# Edits to a Minibinder Against the Transcriptional Regulator SarZ

The target is the HTH-type transcriptional regulator SarZ, from Eubacteriales; the sequence shown may be one domain of it.

Target sequence: MEIEQRALINQDFKDITNNDLHVIEAIGIGEAKNMSAIAKELSVTMGTLTIAMNSLVKKGYVVRERGKADRRIVYISLSEKGRKAYRHHEQFHHEMIESIMNGLGDRETEALVQALMKLNLWFREKEAENSLK

Starting binder sequence, 93 residues: QLSSRELKLIALILLAIALTKLEKFIDGKDKKTAKEAKSFVKDLEKVAEEVPNKKVSELLKFLAKIFKGVLQGDKEAKKEARSWKKYVKKKLQ

Predicted complex (target, then binder):
Amino acid sequence: MEIEQRALINQDFKDITNNDLHVIEAIGIGEAKNMSAIAKELSVTMGTLTIAMNSLVKKGYVVRERGKADRRIVYISLSEKGRKAYRHHEQFHHEMIESIMNGLGDRETEALVQALMKLNLWFREKEAENSLK
Amino acid sequence: QLSSRELKLIALILLAIALTKLEKFIDGKDKKTAKEAKSFVKDLEKVAEEVPNKKVSELLKFLAKIFKGVLQGDKEAKKEARSWKKYVKKKLQ
């Protein structure tokens, strides 16, 4: 799955890294976002994000535009190339989720539910430990 | 008894909850739980190997790898967990 995703990216998007892809995901295909919103979503500093964003603009994945009302605000969106990269990545996740929803028999779905219940119980246990601190 | 559709919805909800909790551990600088997490991850890996459906097996193996990496502070695993959370929540609308 990860290998297939990398192969498709290498074929059409040879200069994109996994980090670039996560930035592209954070930008999204909806309304343009400011740099602050993207940095918050990714949990990175503005300086770190600026470096990554400059690279993605140079590679042709990202468009920056200054605000009309306040020219100090920089709005970020994906170029057409960036939207293609976003959609290729989204397609792998969508196919994985569709496999859960449509491609599994009842016995397989029960096994998945049981594993996820055990995982969520483990997290509950860890939350209780952290609360005691 | 739950229908097939209800079971699949429950699986997606549980996956969304797990990924949300993992996100809370993404700032975690504490590796004290890595040993305990290793045992749980081994159990998840065993379930993955026993499941005959290749897609479920791959999903469970992927989840085990991501959870192990997040709990050990792996930067790439943290990014992948955030990406997965986004897409699973989008499916649940």

Every structure and every binding outcome described here was computed, and none was measured.

## R82K

Arg82 sits on helix 4 of the binder. The starting design, which was the first incumbent, was modelled without a dependable placement on SarZ, so the contacts of Arg82 could not be named. Assuming the binder acquired R82K, the complex was predicted to be about as stable as before, and the incumbent was kept. Lys82 made only a slight contact with target Glu41. Both side chains are positively charged, which probably explains why so little changed.

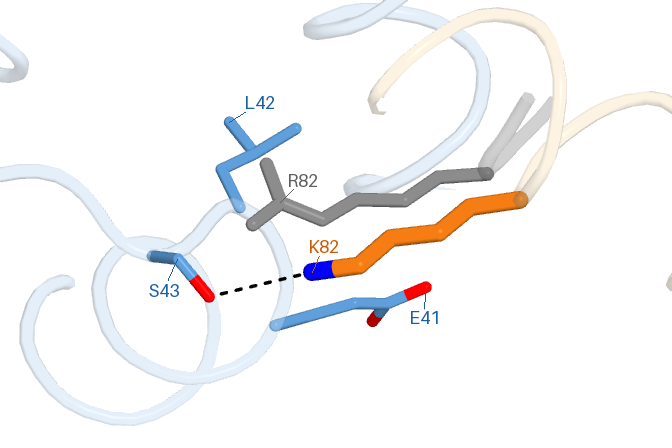
Close-up of R82K, with the old side chain in gray, the new one in orange and target residues Glu41, Leu42 and Ser43 in blue. Here and below, any dashes link polar atoms that lie close in one sampled model; the text follows the consensus of the predictions, so the two can differ.

## K8L

Lys8 lies in the first half of helix 1, and its contacts in the incumbent were equally unresolved. K8L was expected to render the binder less potent at binding the target than the incumbent, which stayed in place. The mutant had no reliable placement either, so contacts do not explain the result. The edit replaced a positive charge with a nonpolar side chain, and the loss of that charge may have mattered.

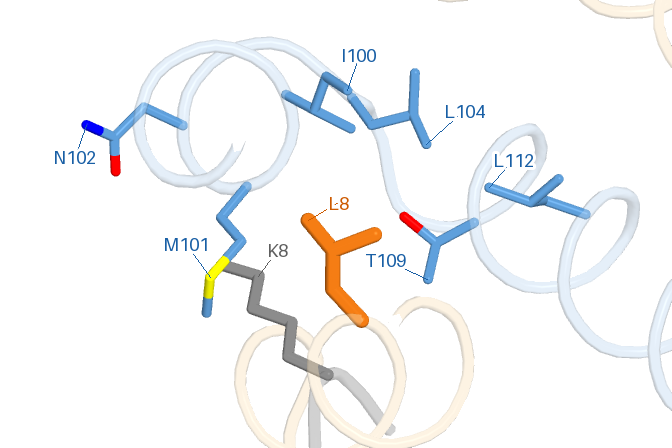
Close-up of K8L, with target residues Ile100, Met101, Asn102, Leu104, Thr109 and Leu112.

## L12Q, L22V and K86A

This mutant combined two edits on helix 1, L12Q and L22V, with one on helix 4, K86A. None of the old residues had contacts that could be assigned. One would have expected the triple mutant to bind the target more weakly than the incumbent, which was retained. The new side chains could not be placed with confidence. L12Q put a polar group where a nonpolar one had been, but the three edits were never separated, so none can be blamed.

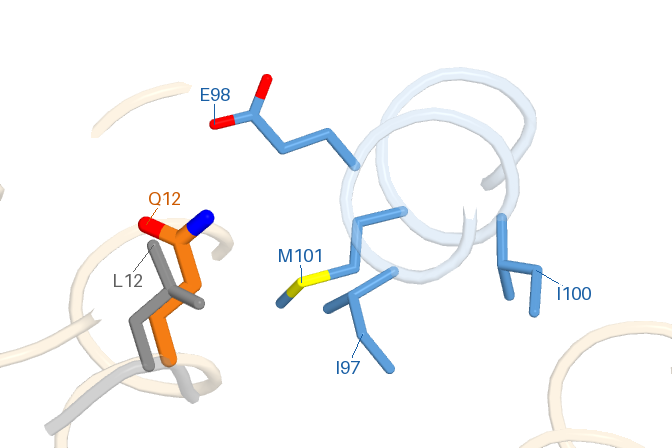
Close-up of L12Q, with target residues Ile97, Glu98, Ile100 and Met101.

## L7I, L15M and L44Q

Leu7 and Leu15 are on helix 1 and Leu44 is on helix 2; the incumbent's model again left their contacts open. Assuming the binder acquired all three edits, the complex was predicted to be less stable, and the incumbent was unchanged. L7I and L15M kept nonpolar side chains, whereas L44Q introduced a polar one. With no trustworthy pose and no single-edit comparison, the cause remained unknown.

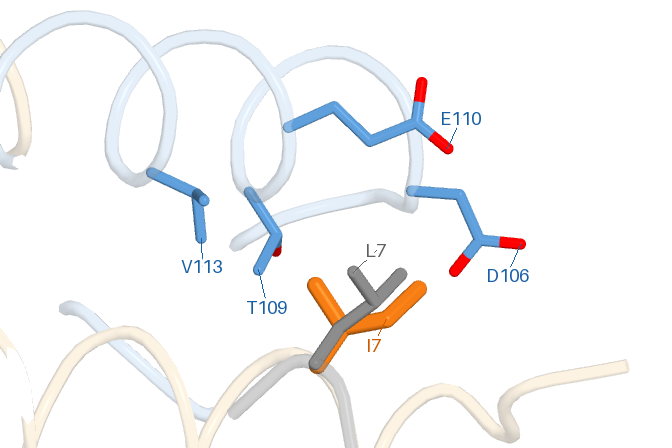
Close-up of L7I, with target residues Asp106, Thr109, Glu110 and Val113.

## T33S, K55R and L60R

Thr33 is on helix 2, while Lys55 and Leu60 are on helix 3. Their partners on SarZ were unresolved. Together the edits were predicted to render the binder less potent at binding the target than the incumbent, which was kept. No contacts could be assigned afterwards. T33S and K55R were chemically mild, while L60R exchanged a nonpolar side chain for a charged one; this trial alone could not show which edit mattered.

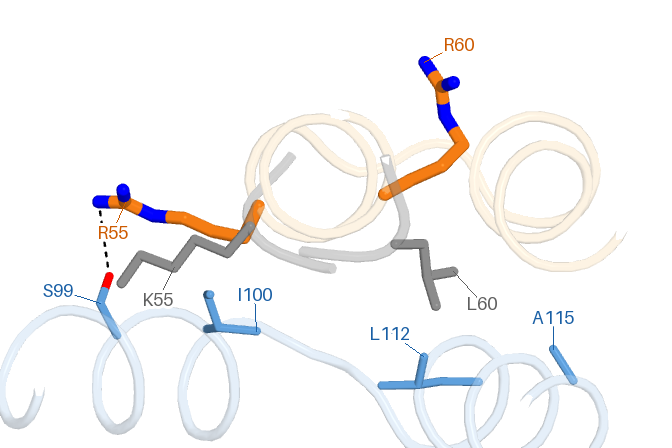
Close-up of K55R and L60R, with target residues Ser99, Ile100, Leu112 and Ala115.

## L60K

Here position 60 was changed alone, again from a leucine whose contacts were unresolved. One would have expected the L60K variant to bind the target more weakly than the incumbent, which was not replaced. Lys60 had no dependable placement. A charged side chain probably suits this position poorly. That would also fit the L60R combination, without proving that L60R was responsible there.

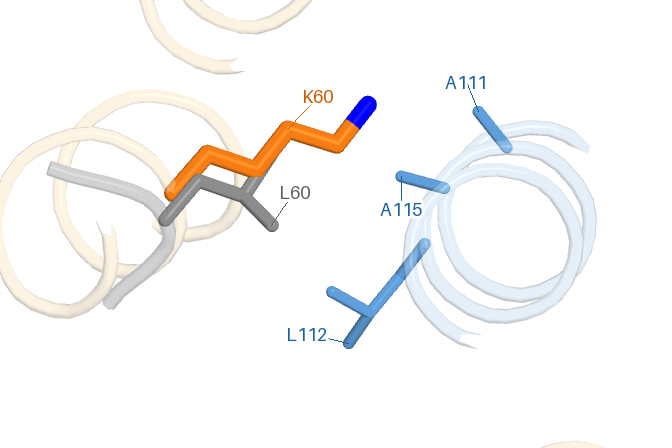
Close-up of L60K, with target residues Ala111, Leu112 and Ala115.

## E80P

Glu80 is near the start of helix 4, and its contacts in the incumbent were still undefined. Assuming the binder acquired E80P, the complex was predicted to be less stable, so the incumbent stood. Pro80 could not be placed reliably against SarZ. Proline tends to disrupt helices, which is a likely contributor, although no contact confirmed it.

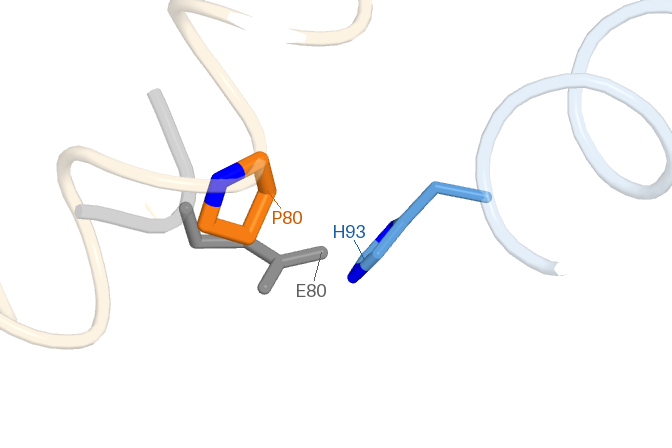
Close-up of E80P, with the old binder laid onto the new pose and target residue His93 drawn.

## R82I

This mutant returned to Arg82, whose contacts in the incumbent were unknown, and removed its charge. R82I was predicted to leave the binder about equally potent at binding the target, and the incumbent was kept. No contacts of Ile82 could be assigned. Since R82K had also changed little, the charge at position 82 was probably not decisive in this version of the binder.

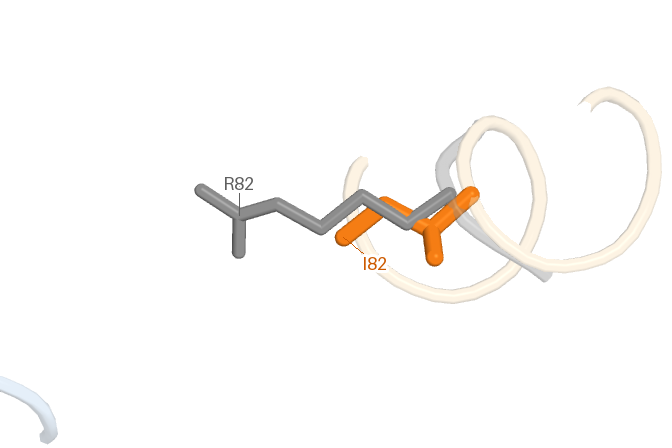
Close-up of R82I, with the old binder laid onto the new pose and no target residue close enough to be drawn.

## E80N

The same glutamate, its contacts still unresolved, was next replaced by asparagine. One would have expected the E80N variant to bind the target more weakly than the incumbent, which remained. Asn80 had no reliable placement. Asparagine is not the helix breaker that proline is, so helix disruption alone is unlikely to account for both results; each edit also removed a negative charge.

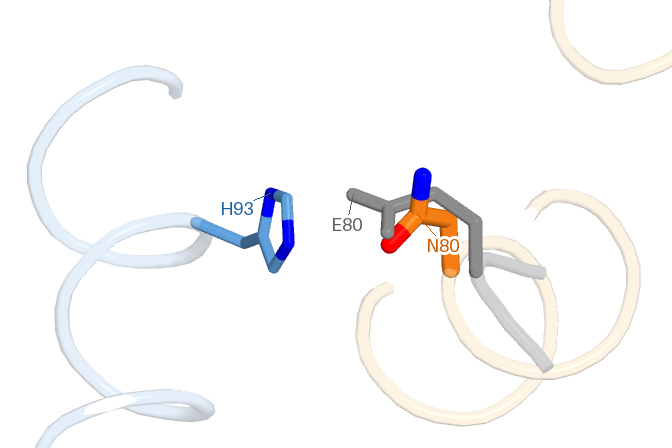
Close-up of E80N, with the old binder laid onto the new pose and target residue His93 drawn.

## Y87A

Tyr87 is on helix 4, and its contacts in the incumbent could not be defined. Assuming the binder acquired Y87A, the complex was predicted to be far more stable. The mutant became the incumbent, and Ala87 was carried forward. Ala87 was modelled against target His93. A likely reason is that the small side chain relieved crowding that the bulky tyrosine had caused, although the old pose was too uncertain to show this.

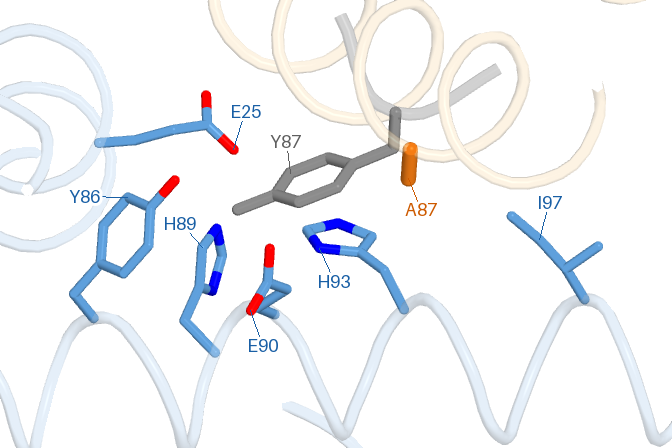
Close-up of Y87A, with target residues Glu25, Tyr86, His89, Glu90, His93 and Ile97.

## E80G

In the new incumbent, Glu80 hydrogen-bonded to target His22 and packed against it. E80G was predicted to render the binder far less potent at binding the target, and the incumbent was kept. Gly80 held no lasting contact with SarZ. Elsewhere, Ser83 gained packing on target His93, but Leu7 lost target Asp106, Asp30 lost its salt bridge with target Lys133, and Lys55 lost a hydrogen bond to the backbone of target Ser99. Glycine has no side chain with which to replace the glutamate's contacts, which probably contributed.

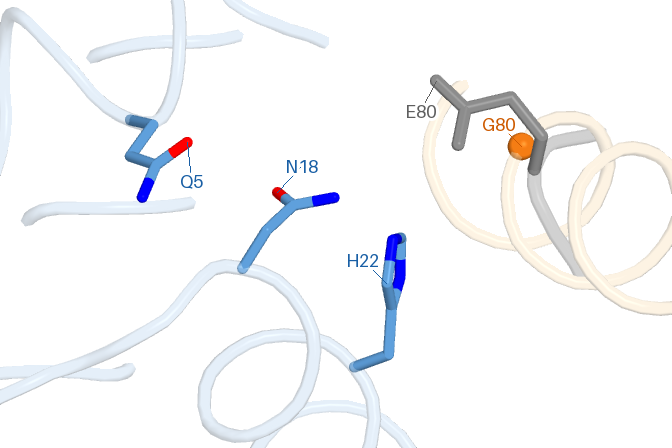
Close-up of E80G, with target residues Gln5, Asn18 and His22.

## V88L

Val88, on helix 4, packed against target Ile97. One would have expected the V88L variant to bind the target about as tightly as the incumbent, which was retained. Leu88 kept the same contact. Thr33 and Glu36 gained packing on target Trp122, and Phe40 on target Ala115, while Leu7, Ala18 and Asp30 lost contacts with target Asp106, Leu119 and Lys133. Both residues at 88 are nonpolar, as is Ile97, which probably explains the tolerance.

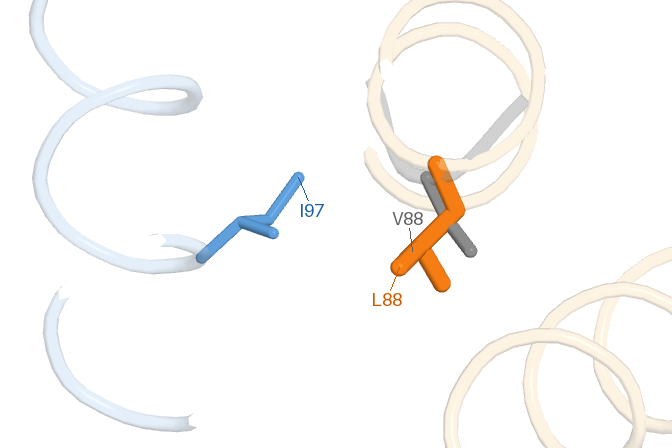
Close-up of V88L, with target residue Ile97.

## K65Q, E80D and R82E

Lys65, on helix 3, lay near the like-charged target Arg6. Glu80 contacted target His22 as before. Arg82 formed salt bridges with target Glu25 and Glu41, hydrogen-bonded to the backbone of Glu41, and packed on Ala26 and Glu41. Assuming the binder acquired all three edits, the complex was predicted to be less stable, and the incumbent stayed.

Asp80 kept the hydrogen bond to His22 and gained a salt bridge with Arg6, but Gln65 and Glu82 held no lasting contacts, and the pose shifted. R82E set a negative charge near target acids, a plausible contributor that was not isolated.

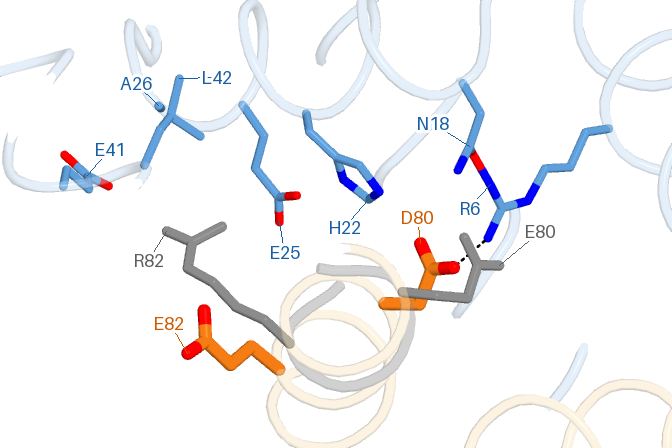
Close-up of E80D and R82E, with target residues Arg6, Asn18, His22, Glu25, Ala26, Glu41 and Leu42.

## A18L

Ala18, on helix 1, packed against target Leu119, and its backbone hydrogen-bonded to target Asn120. A18L was predicted to render the binder less potent at binding the target, so the incumbent was kept. Leu18 preserved both contacts and added packing on target Phe123. However, Leu7, Lys21 and Phe25 lost contacts with target Asp106, Glu127 and Trp122. The larger side chain may have displaced its neighbors, costing more than it gained.

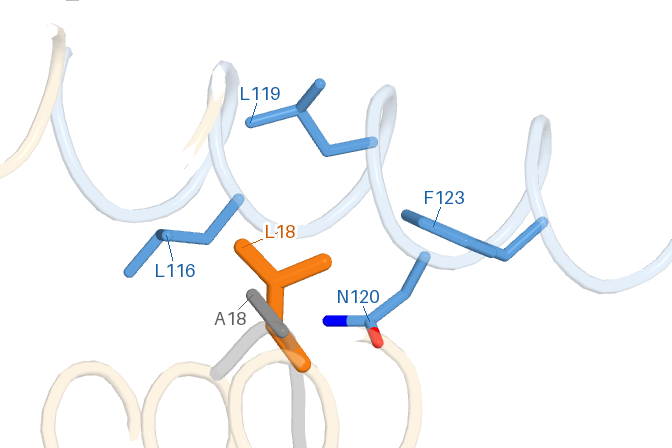
Close-up of A18L, with target residues Leu116, Leu119, Asn120 and Phe123.

## L15Q

Leu15, on helix 1, packed against target Leu116. One would have expected the L15Q variant to bind the target far more weakly than the incumbent, which was unchanged. The mutant no longer had a dependable placement on SarZ. Polar glutamine is probably a poor partner for nonpolar Leu116.

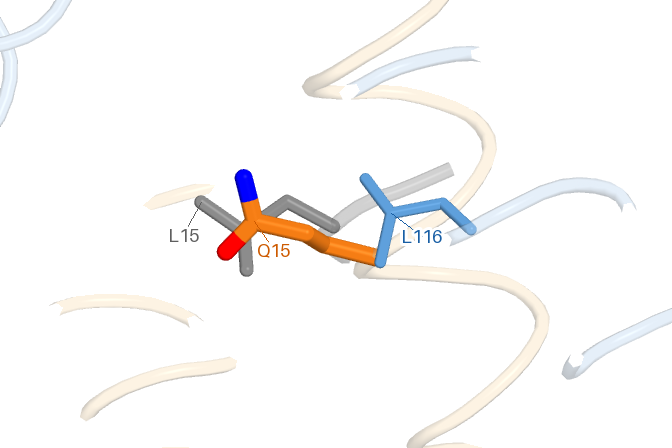
Close-up of L15Q, with target residue Leu116.

## K8R, V56A and K91Y

Lys8 packed on target Met101 and Leu104 and hydrogen-bonded to their backbones. Val56, on helix 3, packed on target Leu104, Glu108 and Leu112. Lys91, near the end of helix 4, packed on target Ile97 and Glu98 and formed a salt bridge with Glu98. Assuming the binder acquired all three edits, the complex was predicted to be more stable, and the mutant became the incumbent.

Arg8 kept the Leu104 backbone hydrogen bond, packed on Met101 and Thr109, and gained a salt bridge with target Asp106. Ala56 moved to target Ser99. Tyr91 packed on His94, Ile97, Glu98 and Met101 and hydrogen-bonded to Glu98. The pose also shifted, so the gain cannot be assigned to any one edit.

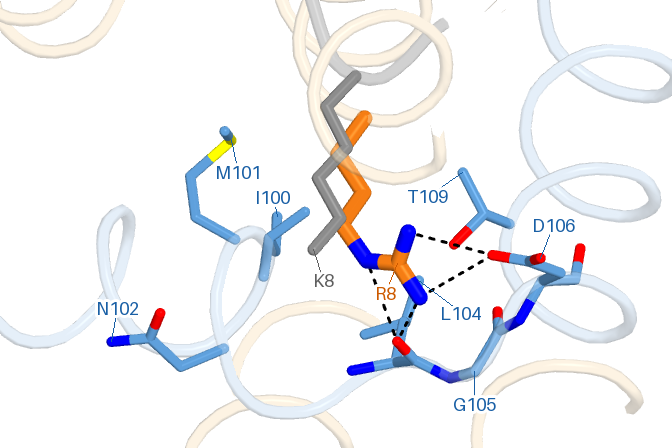
Close-up of K8R, with target residues Ile100, Met101, Asn102, Leu104, Gly105, Asp106 and Thr109.

## The Overall Best Design

The last mutant was the overall best, combining Y87A, K8R, V56A and K91Y, and was predicted to bind far better than the starting design.

Final binder sequence: QLSSRELRLIALILLAIALTKLEKFIDGKDKKTAKEAKSFVKDLEKVAEEVPNKKASELLKFLAKIFKGVLQGDKEAKKEARSWKKAVKKYLQ

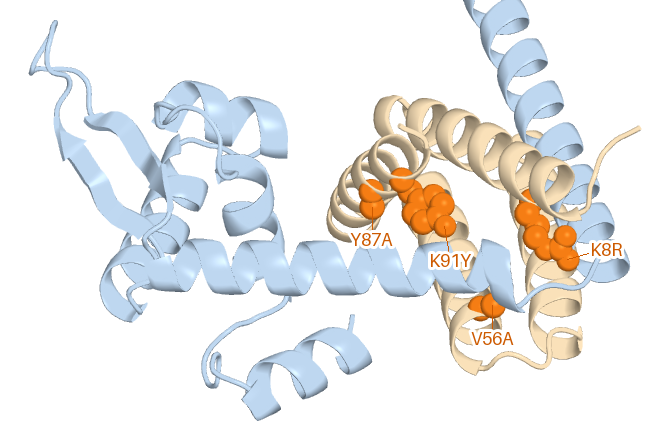
The whole final complex, with the target in pale blue, the binder in pale orange and the side chains that differ from the start as orange spheres.

## What SarZ Favors in a Binder

The predictions favor a nonpolar face on helix 1, with Leu15 against target Leu116; glutamine there was strongly unfavorable. Position 18 should stay small, since leucine added contacts yet did worse. Position 8 appears to want a positive charge: leucine was worse, and arginine reached Asp106 in the best design, though its own benefit was not isolated.

On helix 3, position 60 favors leucine, which faces target Leu112 in the final model, over lysine. On helix 4, Glu80 should be kept for target His22: proline, asparagine and glycine all did worse, while aspartate was tested only in combination. Position 87 favors alanine over tyrosine beside target His93, and position 88 accepts valine or leucine against Ile97.

Position 82 tolerated lysine and isoleucine before Y87A was adopted, but a negative charge near Glu41 remains a doubtful choice. Ala56 and Tyr91 belong to the best design, with their separate effects unknown. Overall, the predictions advise against polar or charged groups in nonpolar contacts, and against bulk where the fit is close.